Substitutions in a minibinder against a thiol-disulfide isomerase/thioredoxin

The target is a thiol-disulfide isomerase/thioredoxin: MSFRRTTFAVAALLLAATACSSGQQASESRQGQTGFVSGNGRVASFPPGERTAAPDFGGTTLDGKPWKLADAAGKVVVLNVWGSWCGPCREEAPAFGEAATELGSSVQFIGLNTRDLDTAAPKRFVEVFKIPYPSVYDPQGKLLLKFRGQKISASSIPSTLVIDKDGKVASRVLGPVTKQTLLGMVKDAG

The starting binder is: PPPDADDDRFDRLAERMQRRYNRFFDRFDREYERNEDDDDQFDRIEREYMREYRRIKREYRRFRRQ

All structures and binding effects described here come from computation, and none has been measured.

What does F25Y/D29V do to the starting binder? In its first helix, F25 rests against target R115, G141, L144 and A154, while D29 forms a salt bridge with target R148 and a hydrogen bond to the backbone of A154.

Result: The modelled interface improves, and this design becomes the template for further substitutions. Y25 keeps the ring's contacts and adds a hydrogen bond to the backbone of target G141. V29 gives up the aspartate's bonds and only grazes target L145. The added hydroxyl is a plausible source of the gain, though neither substitution is tested alone.

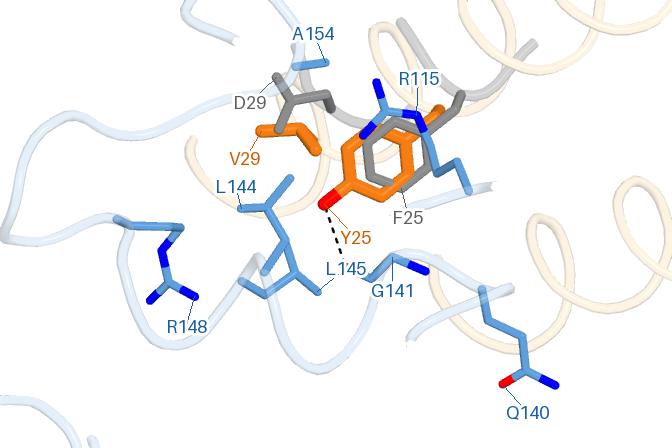
F25Y/D29V near target R115, G141, L145, R148 and A154, with old side chains gray, new ones orange and target residues blue. Each close-up shows one of several predicted models, with close polar atoms joined by dashes; a bond that most other predictions lack is treated as absent in the text.

How does the template respond to F42H/Y53A/Y60F in its second helix? F42 has no lasting target contact, Y53 lies against target P139 and Q140, and Y60 against target L117 and D118.

Result: Predicted affinity falls sharply, so the template stays. F60 keeps the same neighbors, but A53 reaches only target Q140, and binder I56 and K57 lose contact with target L117. Removing the ring at 53 may leave this helix poorly supported.

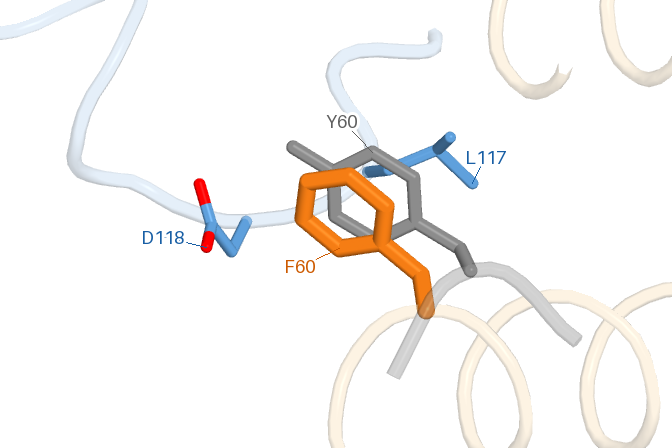
Y60F beside target L117 and D118.

What follows from Y32K/D38Y/D39L? Binder Y32 leans on target L145 and R148, whereas D38 in the connecting loop and D39 in the second helix have no regular partner on the target.

Result: The modelled interaction gets much weaker, and the design is dropped. The binder cannot be placed reliably, so its new contacts are unknown. Lysine may be a poor replacement for a ring that lies beside a leucine and a positively charged arginine.

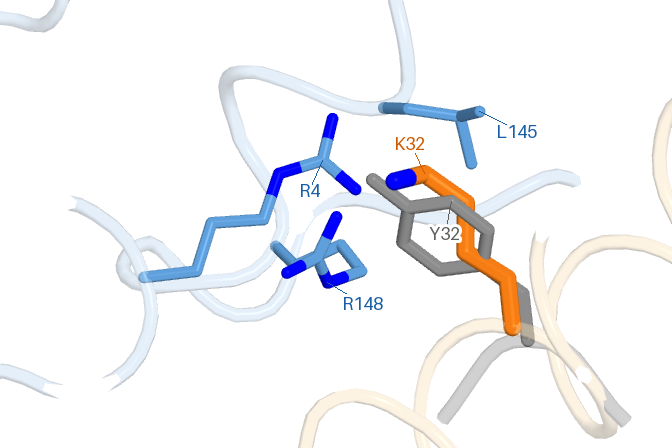
Y32K overlaid on the template's pose, with target L145 and R148.

What happens with F28M/F42W/E46N? Binder F28 touches target L145, F42 makes no consistent contact, and E46 lies against target K142 in a salt bridge.

Result: Predicted binding is greatly reduced, and the template is retained. No trustworthy bound arrangement emerges. Losing the charge pair and the ring at 28 could both matter, but neither effect can be separated from that of the bulkier W42.

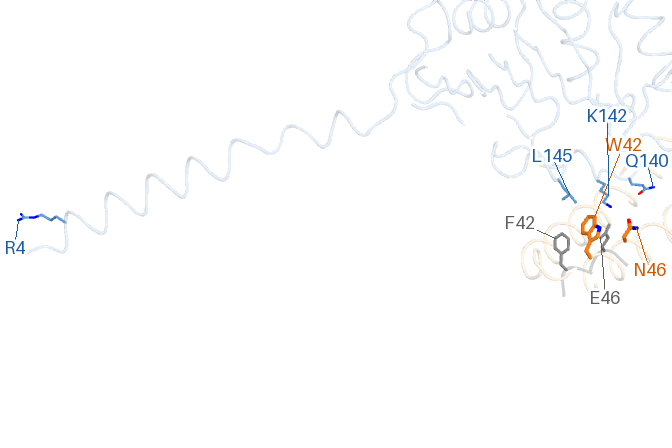
E46N and F42W with target Q140, K142 and L145.

Does M17I/D26A/D39S change the prediction? Binder M17 and D39 have no persistent target contact, and D26 only brushes target A154.

Result: Predicted affinity rises, and all three substitutions join the template. I17 lightly touches target L117, A26 still brushes A154, and S39 has no steady partner. Contacts this slight do not explain the gain.

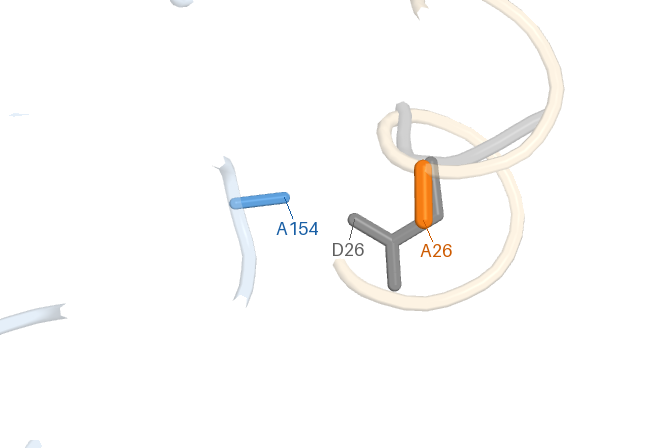
D26A near target A154, with the earlier binder overlaid on the new pose.

What is the effect of M50W/Y53N/K57H? Along the second helix, M50 meets target Q140 and K142, Y53 covers target P139 and Q140, and K57 hydrogen-bonds to the backbone of target L117.

Result: The modelled interface deteriorates badly, and the substitutions are discarded. W50 keeps the methionine's partners, N53 loses target P139, and H57 touches target L117 and Q140 without the backbone bond. Binder Y32, E46 and I56 also lose packing. As with Y53A, the missing ring may contribute, though the other changes could too.

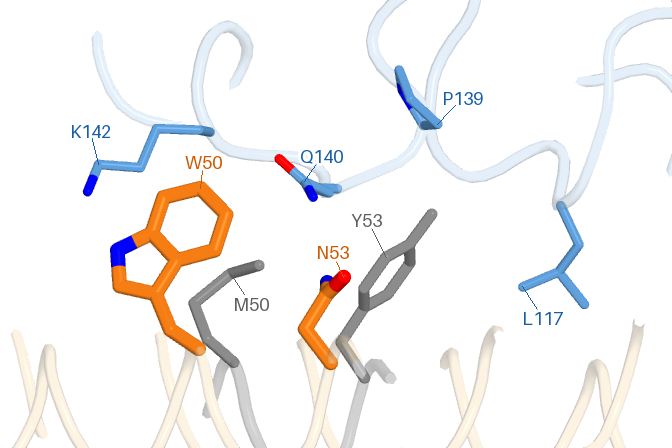
M50W and Y53N with target L117, P139, Q140 and K142.

How does D7S/R64K fare? Binder D7 has no stable target contact, while R64 forms a salt bridge with target D118.

Result: Predicted binding is essentially unchanged, and the template keeps D7 and R64. S7 gains no partner and K64 preserves the salt bridge, suggesting that either positive side chain serves here.

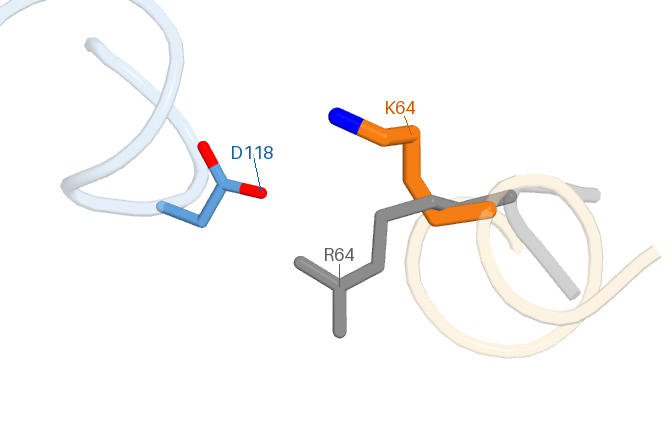
R64K beside target D118.

What about E52G/F63V? Both positions are in the binder's second helix, and neither steadily touches the target.

Result: Predicted affinity increases, making this design the template. G52 and V63 also lack target contacts, and binder R64 now sits near target R124, a pairing of like charges that would normally be unfavorable. The contacts leave the improvement unexplained.

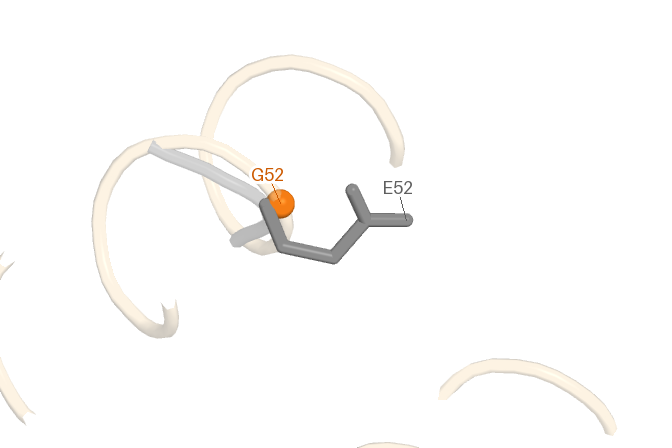
E52G, with no target residue near enough to be drawn.

Where does P3I/Y21L lead? P3, in the binder's opening loop, has no regular target contact. Y21 lies against target R115 and L117 and hydrogen-bonds to the backbone of P139.

Result: Predicted affinity holds about level, and the template is not replaced. I3 finds no partner. L21 keeps the packing without the hydrogen bond, while binder Y60 gains a bond to target D118 and I56 loses target L117. Hydrophobic bulk may matter more than the hydroxyl at 21.

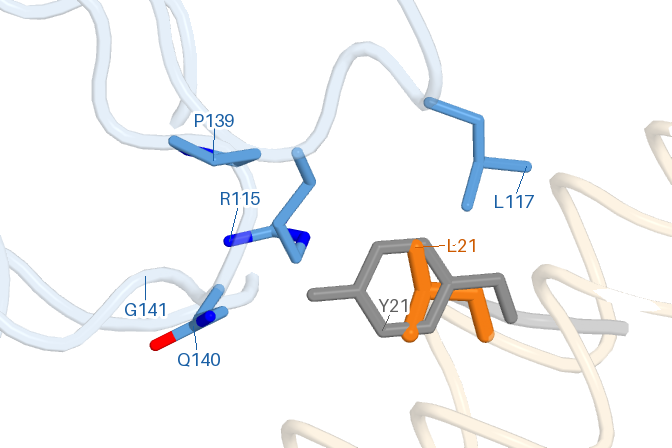
Y21L among target R115, L117 and P139.

What comes of Q18D/F28L/Y60W? Binder Q18 rests on target W85 and hydrogen-bonds to the backbone of R115. F28 contacts target L145, and Y60 contacts target L117 and D118.

Result: Predicted affinity decreases steeply, and the design is set aside. D18 hardly reaches target W85 and loses the backbone bond. L28 still meets target L145, and W60 touches L117 and bonds to D118, but binder E36 loses its salt bridge with target R148. The short, charged aspartate is a reasonable suspect, although it is not isolated.

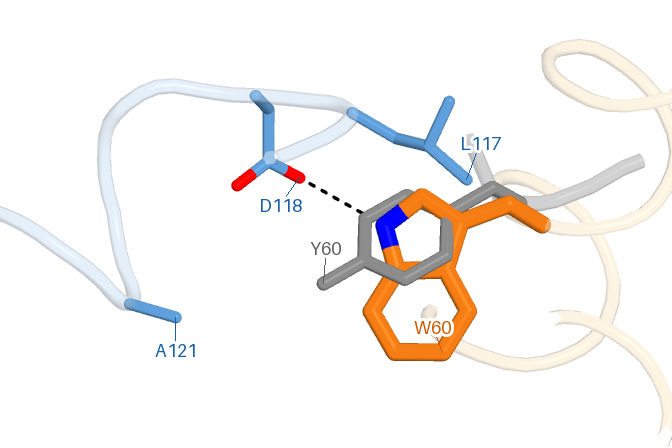
Y60W with target L117, D118 and A121.

How does Y25N/Y60N/R64Q compare with the template? Binder Y25 sits among target R115, G141, L144 and A154, bonding to the G141 backbone. Y60 lies on target L117 and D118, and R64 is near target R124.

Result: The modelled interaction becomes far weaker, with no dependable placement of the binder, and the template stands. Asparagine probably cannot cover the surfaces that the tyrosines occupy, and any relief of charge repulsion at 64 does not compensate.

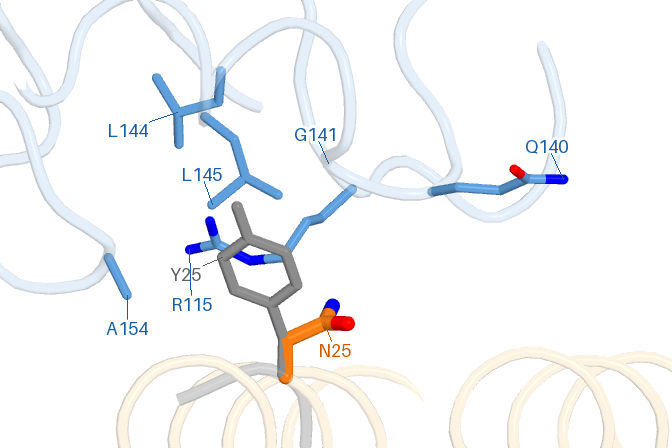
Y25N overlaid on the template's pose, with target R115, G141, L144 and A154.

What do the leucines of Q18L/E46L/M50L bring? Binder Q18 engages target W85 and the R115 backbone, E46 pairs with target K142, and M50 touches target Q140 and K142.

Result: Predicted binding is strongly reduced, so none is kept. L18 contacts target L117 instead, while L46 and L50 merely skim target K142 and Q140, respectively. Leucine's side chain offers neither a hydrogen bond nor a charge, and its branched shape may fit less well than flexible methionine.

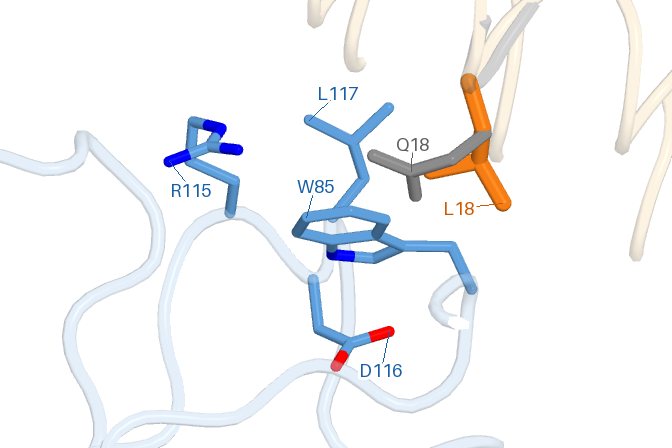
Q18L near target W85, R115 and L117.

Does Y21L/Y60H shift the prediction? Binder Y21 contacts target R115, L117 and the P139 backbone, and Y60 rests against target L117 and D118.

Result: The modelled interaction is about as strong as before, and the template remains. L21 again keeps the packing and loses the backbone bond. H60 retains the tyrosine's neighbors and hydrogen-bonds to target D118, so a smaller polar ring appears adequate.

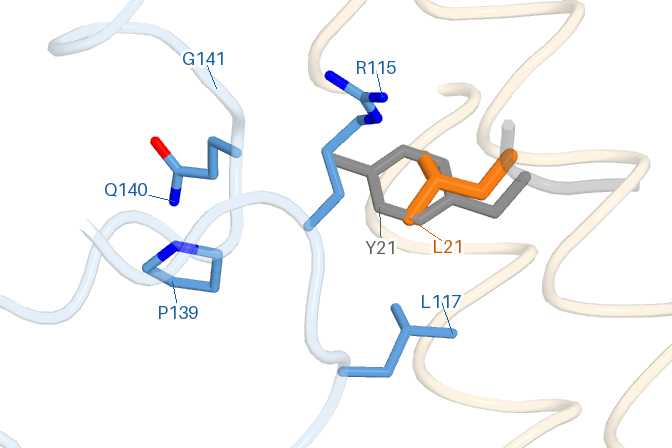
Y21L with target R115, L117 and P139.

What does Q18N/Y21R/N22Y do in the first helix? Binder Q18 and N22 both touch target W85 and hydrogen-bond to R115, while Y21 lies against target R115 and L117 and bonds to the P139 backbone.

Result: The modelled interface deteriorates severely, and the design is not carried forward. Its position on the target is too uncertain to read contacts from. Arginine could repel target R115, while the shorter N18 and larger Y22 could spoil the fit around target W85.

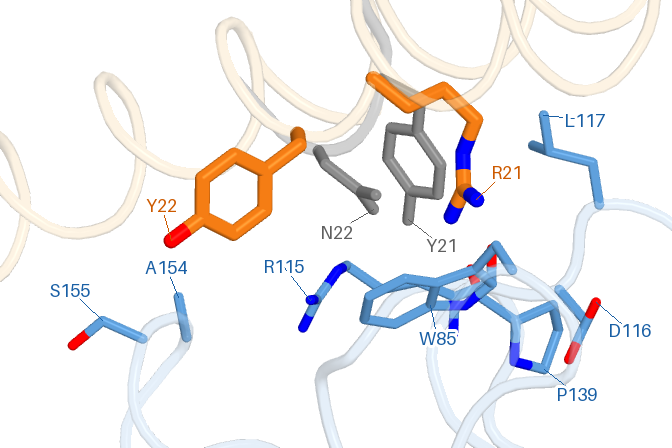
Y21R and N22Y overlaid on the template's pose, with target W85, R115 and L117.

How does P1N/Y60H turn out? P1, at the binder's tip, has no lasting target contact, and Y60 sits against target L117 and D118.

Result: Predicted binding is effectively unchanged, as is the template. N1 has no partner and H60 keeps the packing, here without a hydrogen bond, while binder M50 loses contact with target K142. This again suggests that histidine is tolerated at 60.

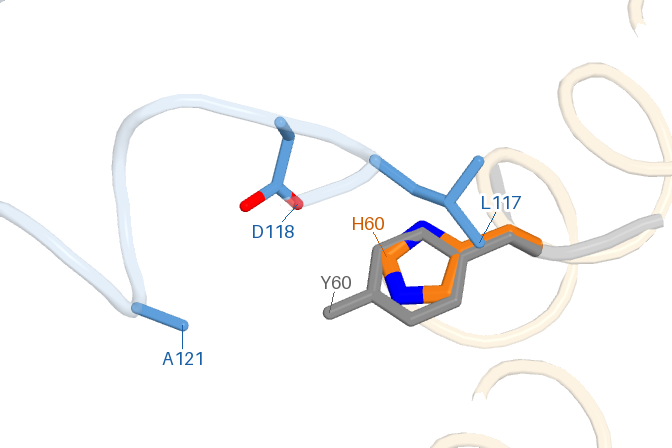
Y60H beside target L117, D118 and A121.

The best design overall carries M17I/F25Y/D26A/D29V/D39S/E52G/F63V, and its predicted binding is greatly improved over the start. Its sequence is: PPPDADDDRFDRLAERIQRRYNRFYARFVREYERNEDDSDQFDRIEREYMRGYRRIKREYRRVRRQ

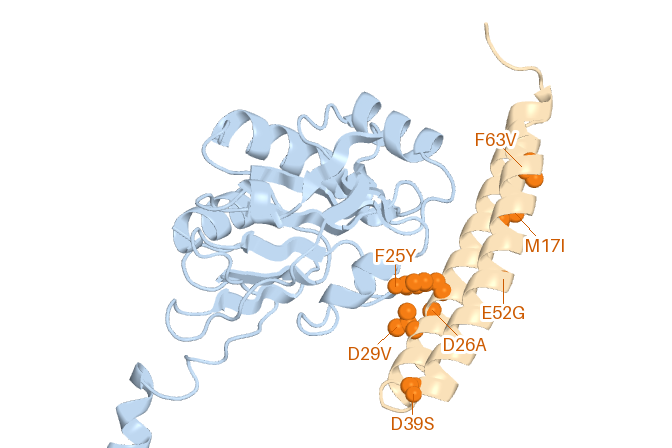
The final complex, with the target pale blue, the binder pale orange and side chains that differ from the start as orange spheres.

What does this target want from a binder? On the first helix, the predictions favor amides at 18 and 22 that lie on target W85 and hydrogen-bond to R115, tyrosine or leucine at 21 against target R115 and L117, and tyrosine at 25 reaching the backbone of target G141. Binder F28, V29 and Y32 give target L145 hydrophobic cover, and the acidic E33 and nearby loop residue E36 pair with target R148.

On the second helix, they favor an acid at 46 for target K142, methionine at 50, tyrosine at 53 across target L117, P139 and Q140, and tyrosine or histidine at 60. Binder Y49 and K57 hydrogen-bond to the target backbone, and I56 adds packing against target L117. The predictions disfavor designs that replace the rings at 25, 32 or 53 with small or charged side chains, exchange the glutamine at 18, or neutralize 46. Those changes always come with others, so each single-position preference remains an inference.